# Mutating a nanobody against an Actinomycetes HIT family protein

The starting design is a 115-residue nanobody set against the loops of a HIT family protein from Actinomycetes. All structures and outcomes here come from computational predictions of the interface, and none is measured.

Target sequence: MGSVFSAIINGDLPGRFVWEDEDVVAFLTIAPITQGHTLIVPRKEVDHWQEVDGELWTKVMDVARIVGQAVRPAFDAPRAGLLIAGLEVPHLHVHVFPAYDLGDFNISNANPDPSQESQDDAMTKLRGALRDLGYANNVPD

Starting nanobody, numbered sequentially along the chain: QVQLQESGGGLVQPGGSLRLSCAASGSISSFLGMGWYRQPPGKQREWVATIFRDGNLKYADSVKGRFAISRDNAKNTVYLQMNDLKPEDTAVYYCNAVLGQLRSWGQGTQVTVSS

Structure prediction before any mutation:
């Protein structure tokens, strides 16, 4: 059976997508550290980031960079944070999020109960920022 | 996936108290958070209270000062003490947990506040 992220990608579980292309998707985490916290995930179920095919790795990280470009203006953040942990879900996912202080780099500080309104707002803002950057073809309606 | 089982629901008069329990199949100290939601008759499910991994607590405004969430890591159980109950607290109460980017739910326990 596939990972929880494969289930989200397949549509078996709900997801708030902000990016889709042939190899990579991006969607909001269910438990954000900060509003706008996004996961960049390859469609192929691979586990360890250092063992992923180099071409796929480049594609994943390019999407992470683009989402990072959107995150700062969308949330008026001083930084876009980026990290990989991989300890809870064995499917590569890159965390990209608005970062306001060093405490935002602790996944244990994530909010397991964000409001639906806050998550819908984050999705709308990120989709808008990605379209403004010229990536409308990769942003779901 | 974590299995969650609620208990402690029932019928109570306004002003009364109930204590809900939620037993988990795994170690609750590893969860990002656990909590309670409720679904009033004919309404959408709404958030009630959360206990975070670090022990921090959050409550919906409608229950602040009346409800208290707590946990017992040794028993893998989370509790919701509900005091000064009102008819509008009538709902199915669901225990909830977050681990591994997945949210798990119990089957629910009915709380009815009626005179």
């Amino acid at each position: 059976m596939g990972s929880v992220f494969s289930a989200i990608i397949n549509g078996d579980l709900p997801g708030r997508f902000v990016w889709e292309d042939e190899d990579v998707v991006a969607f909001l985490t269910i438990a954000p550290i900060t509003q706008g916290h996004t996961l960049i995930v390859p469609r192929k179920e691979v586990d360890h980031w250092q063992e992923v095919d180099g071409e796929l790795w480049t594609k994943v990280m390019d999407v992470a960079r683009i989402v990072g470009q959107a995150v700062r203006p969308a949330f008026d953040a001083p930084r876009a944070g980026l990290l990989i942990a991989g300890l809870e879900v064995p499917h590569l996912h890159v965390h990209v999020f608005p970062a306001y202080d060093l405490g935002d780099f602790n996944i244990s500080n994530a909010n397991p109960d964000p409001s639906q309104e806050s998550q819908d707002d984050a999705m709308t803002k990120l989709r808008g920022a990605l379209r403004d950057l010229g990536y409308a073809n990769n942003v779901p309606d | 996936q974590v299995q969650l089982q609620e208990s402690g629901g029932g019928l109570v008069q306004p002003g009364g108290s109930l204590r809900l329990s939620c037993a988990a199949s795994g170690s609750i100290s590893s969860f990002l958070g656990m909590g309670w939601y409720r679904q009033p008759p004919g309404k959408q499910r709404e958030w009630v209270a959360t206990i975070f991994r670090d022990g921090n607590l959050k409550y919906a405004d409608s229950v602040k000062g009346r409800f208290a969430i707590s946990r017992d890591n040794a028993k893998n159980t989370v509790y919701l003490q509900m005091n000064d109950l009102k008819p509008e607290d009538t709902a199915v109460y669901y225990c909830n947990a977050v681990l591994g980017q997945l949210r798990s739910w119990g089957q629910g326990t009915q709380v009815t506040v009626s005179s």

The binder's Y37, W47, T50 and R103 gather around target D113, while its L32, F52 and V98 lie against target P112. Binder R53 forms a salt bridge with target E88, and binder Q101 reaches target F5, T29 and L39. Each mutant is compared with the parent sequence, the best design up to that point.

## G to A at position 33 and G to R at position 100

G33 in CDR1 grazes target P112, and G100 in CDR3 grazes target V4, E88 and V89. Seemingly, the mutant's predicted affinity is far lower than the parent's. It has no reliable placement on the target. Losing glycine's flexibility could matter, but neither mutation can be singled out.

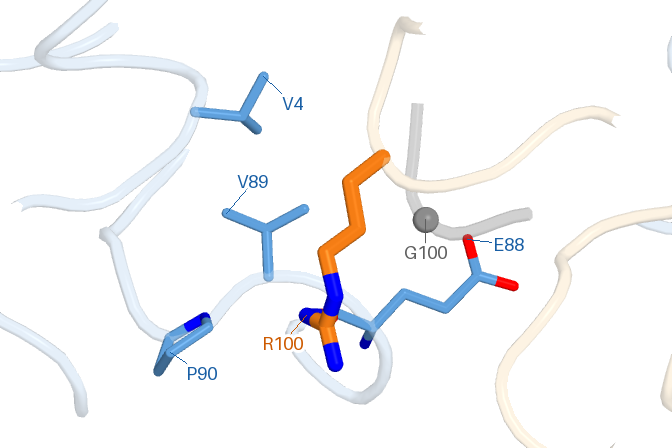
G to R at position 100 beside target V4, E88, V89 and P90, with the old side chain gray, the new one orange and target residues blue. Each close-up shows one of several predicted models, with close polar atoms joined by dashes; the discussion ignores those that don't recur across predictions.

## N to E at position 96 and G to L at position 100

In CDR3, N96 lightly touches target D113, and G100 sits near target V4, E88 and V89. Predicted affinity after these mutations stands far below that of the parent sequence. The binding mode is uncertain. Glutamate may repel target D113, or leucine may crowd the loop.

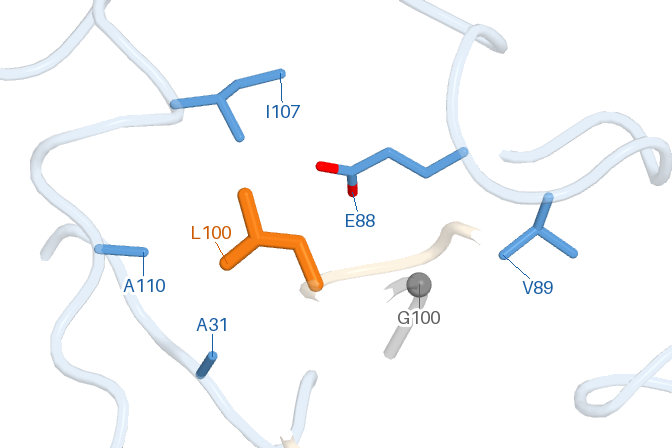
G to L at position 100, with target A31, E88, V89, I107 and A110.

## N to G at position 96

N96 has only marginal contact with target D113. Removing its side chain makes predicted binding much weaker, and no dependable pose emerges. So faint a contact does not explain the loss; asparagine may help support the base of CDR3.

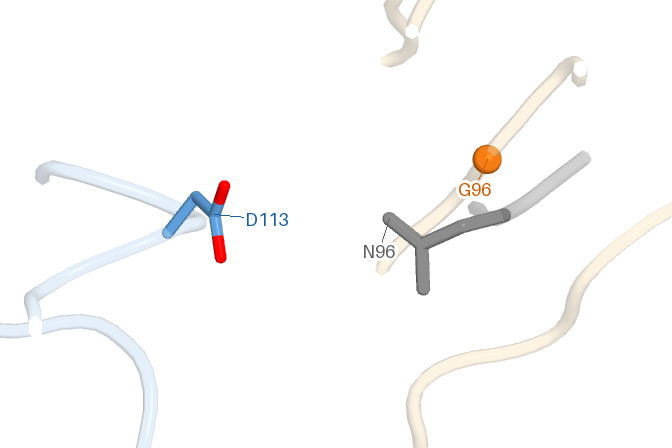
N to G at position 96, with target D113.

## G to S at position 33

G33 just brushes target P112. The serine mutant's computed affinity appears lower than the parent's. Its position on the target is unresolved, but a small polar hydroxyl is plausibly a poor partner for a nonpolar proline ring.

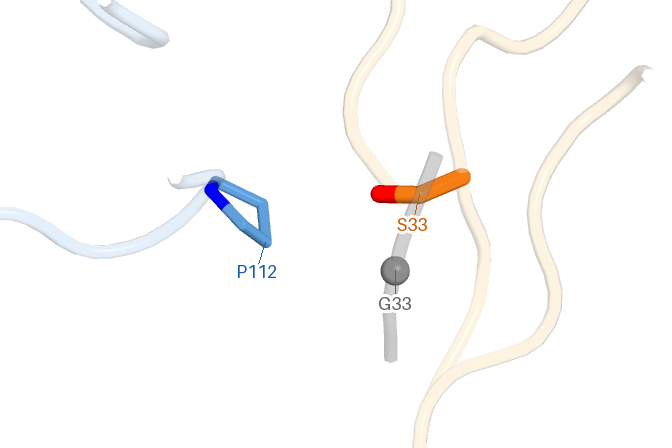
G to S at position 33, with target P112.

## T to I at position 50

T50 in CDR2 hydrogen-bonds to target D113. Modelled affinity with isoleucine stands far below the parent's, and the complex has no trustworthy arrangement. The mutation removes a hydroxyl and adds bulk, either of which could be unfavorable beside the carboxylate.

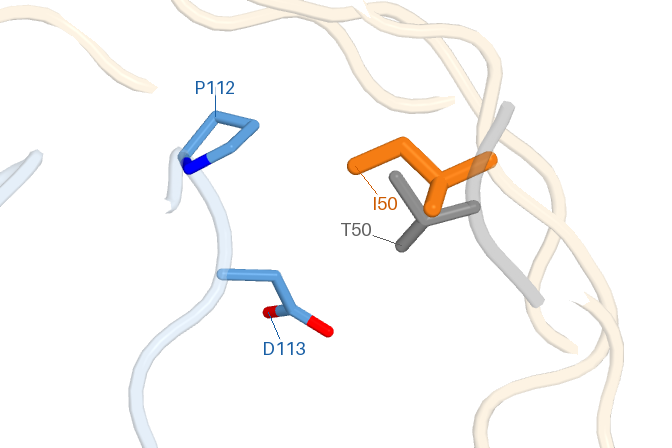
T to I at position 50, with target P112 and D113.

## L to F at position 102

L102 in CDR3 skims target V4, L13 and I30. Phenylalanine makes predicted binding weaker. The mutant cannot be placed with confidence; a rigid ring may be too large for this hydrophobic patch.

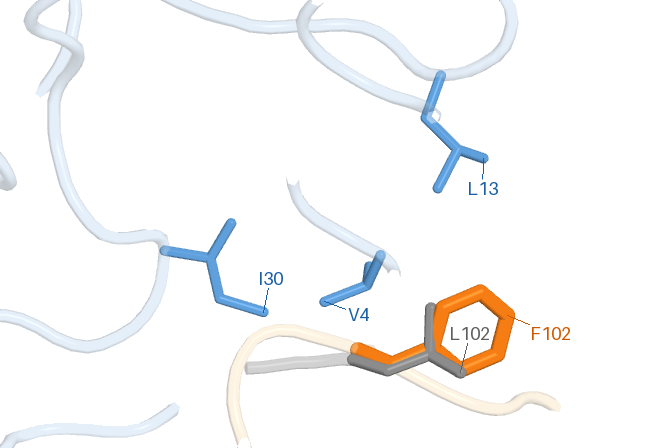
L to F at position 102, with target V4, L13 and I30.

## T to V at position 50

Valine replaces the threonine that hydrogen-bonds to target D113. The mutant's predicted affinity is far lower than the parent's, again without a settled pose. Valine is nearly threonine's shape, so the two mutants at this position suggest that the hydroxyl matters in this parent.

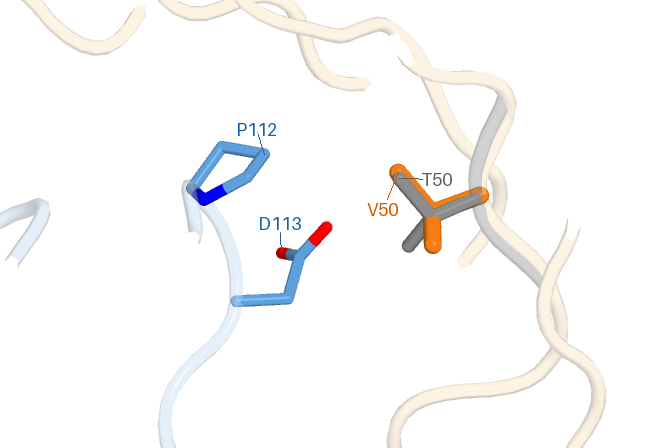
T to V at position 50, laid onto the parent's pose, with target P112 and D113.

## G to L at position 33

G33 offers target P112 only a glancing contact. Computed affinity with leucine stands above the parent's, and this mutant becomes the parent sequence.

L33 rests against target P112, probably supplying nonpolar surface that glycine and serine lack. Binder W47 now meets that proline too, and binder F52 gains target S108 and A110. Meanwhile, binder V98 leaves the proline, T50 loses its hydrogen bond to target D113, and R53 loses its salt bridge to target E88. The new packing apparently outweighs these losses.

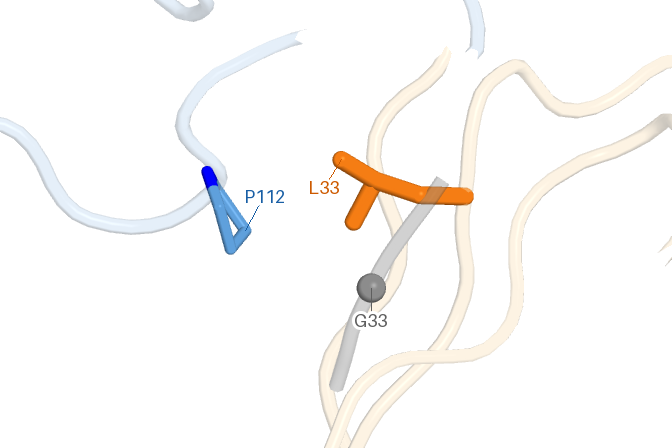
G to L at position 33, with target P112.

## L to V at position 32

In the current parent, L32 of CDR1 lies against target I107. Valine makes predicted binding weaker. V32 contacts target E88 instead, while binder F52 loses target P112 and binder D54 loses its packing against target S108. Giving up a hydrophobic partner for a charged one is a likely cost.

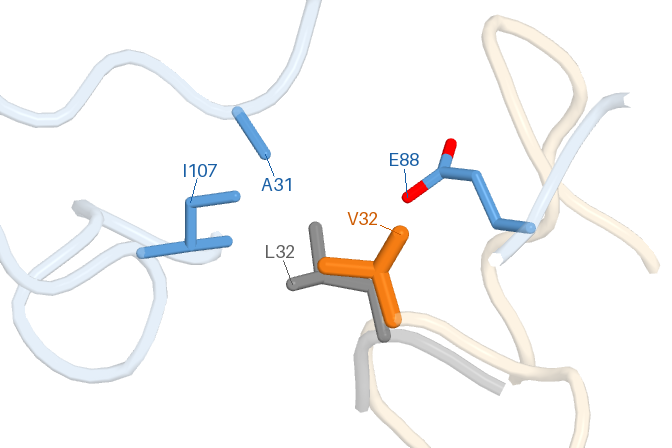
L to V at position 32, with target A31, E88 and I107.

## F to M at position 52

F52 in CDR2 covers target S108, A110 and P112. The methionine mutant's expected affinity is far lower than the parent's. No convincing pose is found, suggesting that a flexible chain cannot replace the flat ring along this loop.

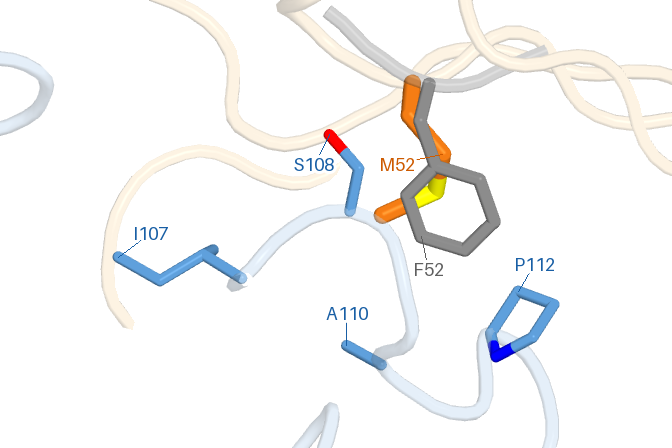
F to M at position 52, with target I107, S108, A110 and P112.

## L to F at position 33 and L to V at position 102

L33 contacts target P112, and L102 now nestles against target V4 and L13. Predicted affinity after both mutations stands above the parent's, and the pair is carried forward.

F33 keeps target P112 and adds target A31, while V102 only skirts target V4, L13 and I30. Binder K58 gains packing against target N109; binder D54 loses packing against target S108, and binder Q101 loses a hydrogen bond to the target L28 backbone. The ring's wider reach may help, though neither mutation is tested alone.

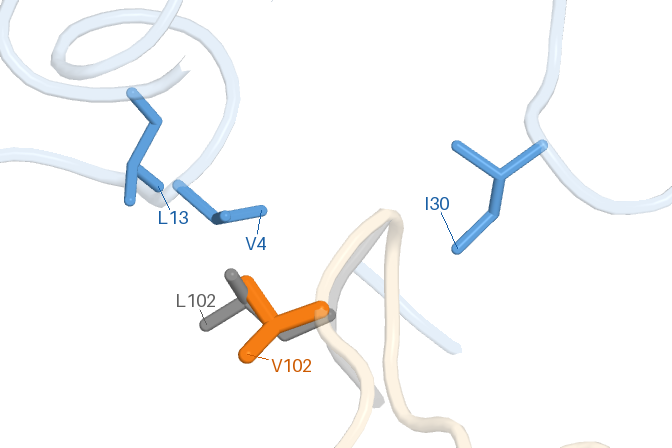
L to V at position 102, with target V4, L13 and I30.

## N to K at position 56

N56 in CDR2 hydrogen-bonds to target N109 and the target S108 backbone. Lysine makes predicted binding about the same, so the parent sequence stays. K56 keeps a bond to target N109 and leans on target S108, apparently an even exchange.

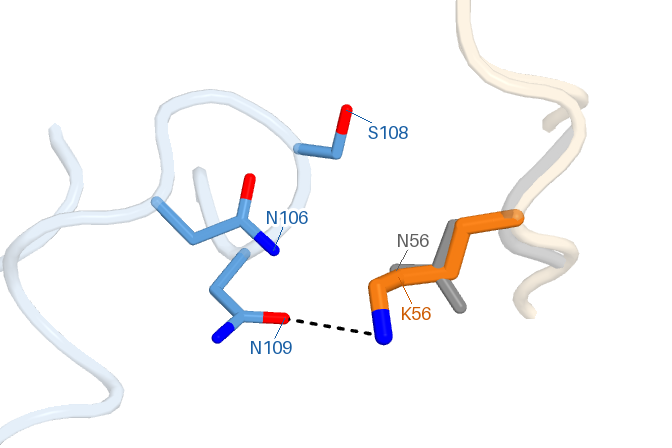
N to K at position 56, with target N106, S108 and N109.

## L to M at position 32 and K to A at position 58

L32 touches target I107. K58 in CDR2 lies along target N109 and hydrogen-bonds to the backbone of target N109 and A110. The double mutant's modelled affinity is far lower than the parent's.

M32 shifts to target A31 and E88, and A58 makes no lasting contact. Both positions give up their hold on the same target loop, so either could be responsible.

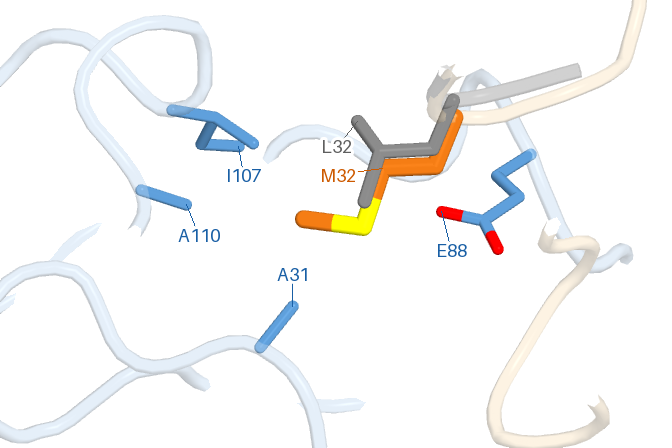
L to M at position 32, with target A31, E88, I107 and A110.

## R to F at position 53 and Q to E at position 101

R53 in CDR2 hydrogen-bonds to the target L87 backbone. Q101 in CDR3 contacts target F5, I8, T29, I30 and L39, with hydrogen bonds to target T29 and the I30 backbone. Computed affinity after these mutations stands above the parent's, and both are kept.

F53 settles against target I107 and S108, although binder F52 loses target P112. E101 retains both hydrogen bonds and its packing against target F5, T29 and L39. Added nonpolar contact at target I107 is a plausible benefit, but the credit cannot be divided.

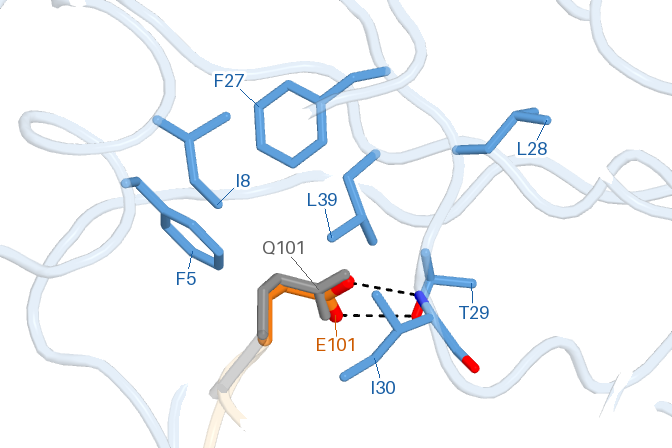
Q to E at position 101, with target F5, I8, F27, L28, T29, I30 and L39.

## F to I at position 33 and R to H at position 103

F33 spans target A31 and P112, and R103 in CDR3 hydrogen-bonds to the target P112 backbone. Together the mutations make predicted binding much weaker.

I33 only brushes target E88, and H103 only brushes target I30 and P112. Binder F31 gains target L87, but binder Y37 loses its hydrogen bond to target D113, and binder F53 leaves target I107 and S108. Releasing the proline from two sides probably loosens the whole loop.

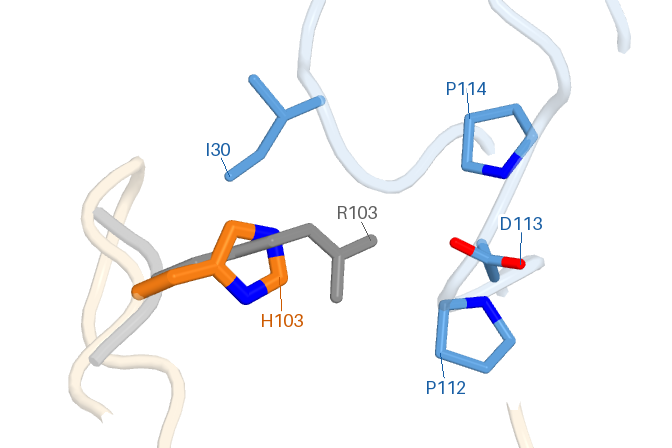
R to H at position 103, with target I30, P112, D113 and P114.

## The final design and what the target favors

The best design differs from the start at F33, F53, E101 and V102. Its interface is modelled confidently, and its predicted binding is far stronger than the starting nanobody's.

Final sequence: QVQLQESGGGLVQPGGSLRLSCAASGSISSFLFMGWYRQPPGKQREWVATIFFDGNLKYADSVKGRFAISRDNAKNTVYLQMNDLKPEDTAVYYCNAVLGEVRSWGQGTQVTVSS

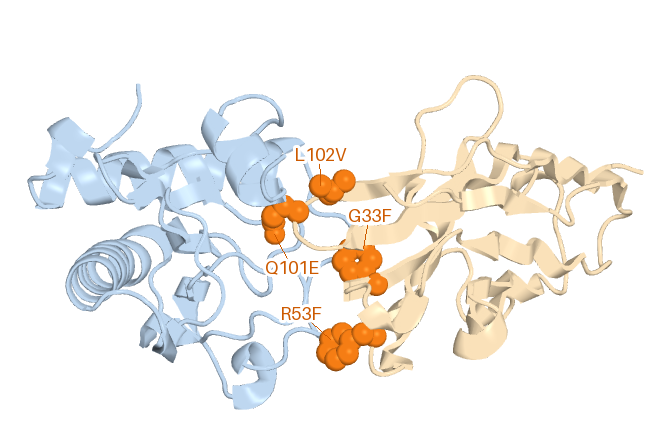
The final complex, with the target pale blue, the binder pale orange and side chains that differ from the start shown as orange spheres.

The predictions favor a broad grip on the target loop from I107 to D113. Target P112 suits leucine or phenylalanine at binder position 33, supported by binder W47. Binder L32 and F53 cover target I107, and the ring of binder F52 covers target S108 and A110. Binder Y37, D54, K58 and R103 supply hydrogen bonds along the loop, while position 56 accepts asparagine or lysine. In CDR3, E101 bonds to target T29 and I30, with the small hydrophobic V102 beside target V4.

The predictions disfavor serine at binder position 33, valine at 32, methionine at 52, glycine at 96, phenylalanine at 102 and, at least in the starting design, nonpolar replacements for T50. Keeping G100, K58 and R103 also looks prudent, although they are changed only in double mutants.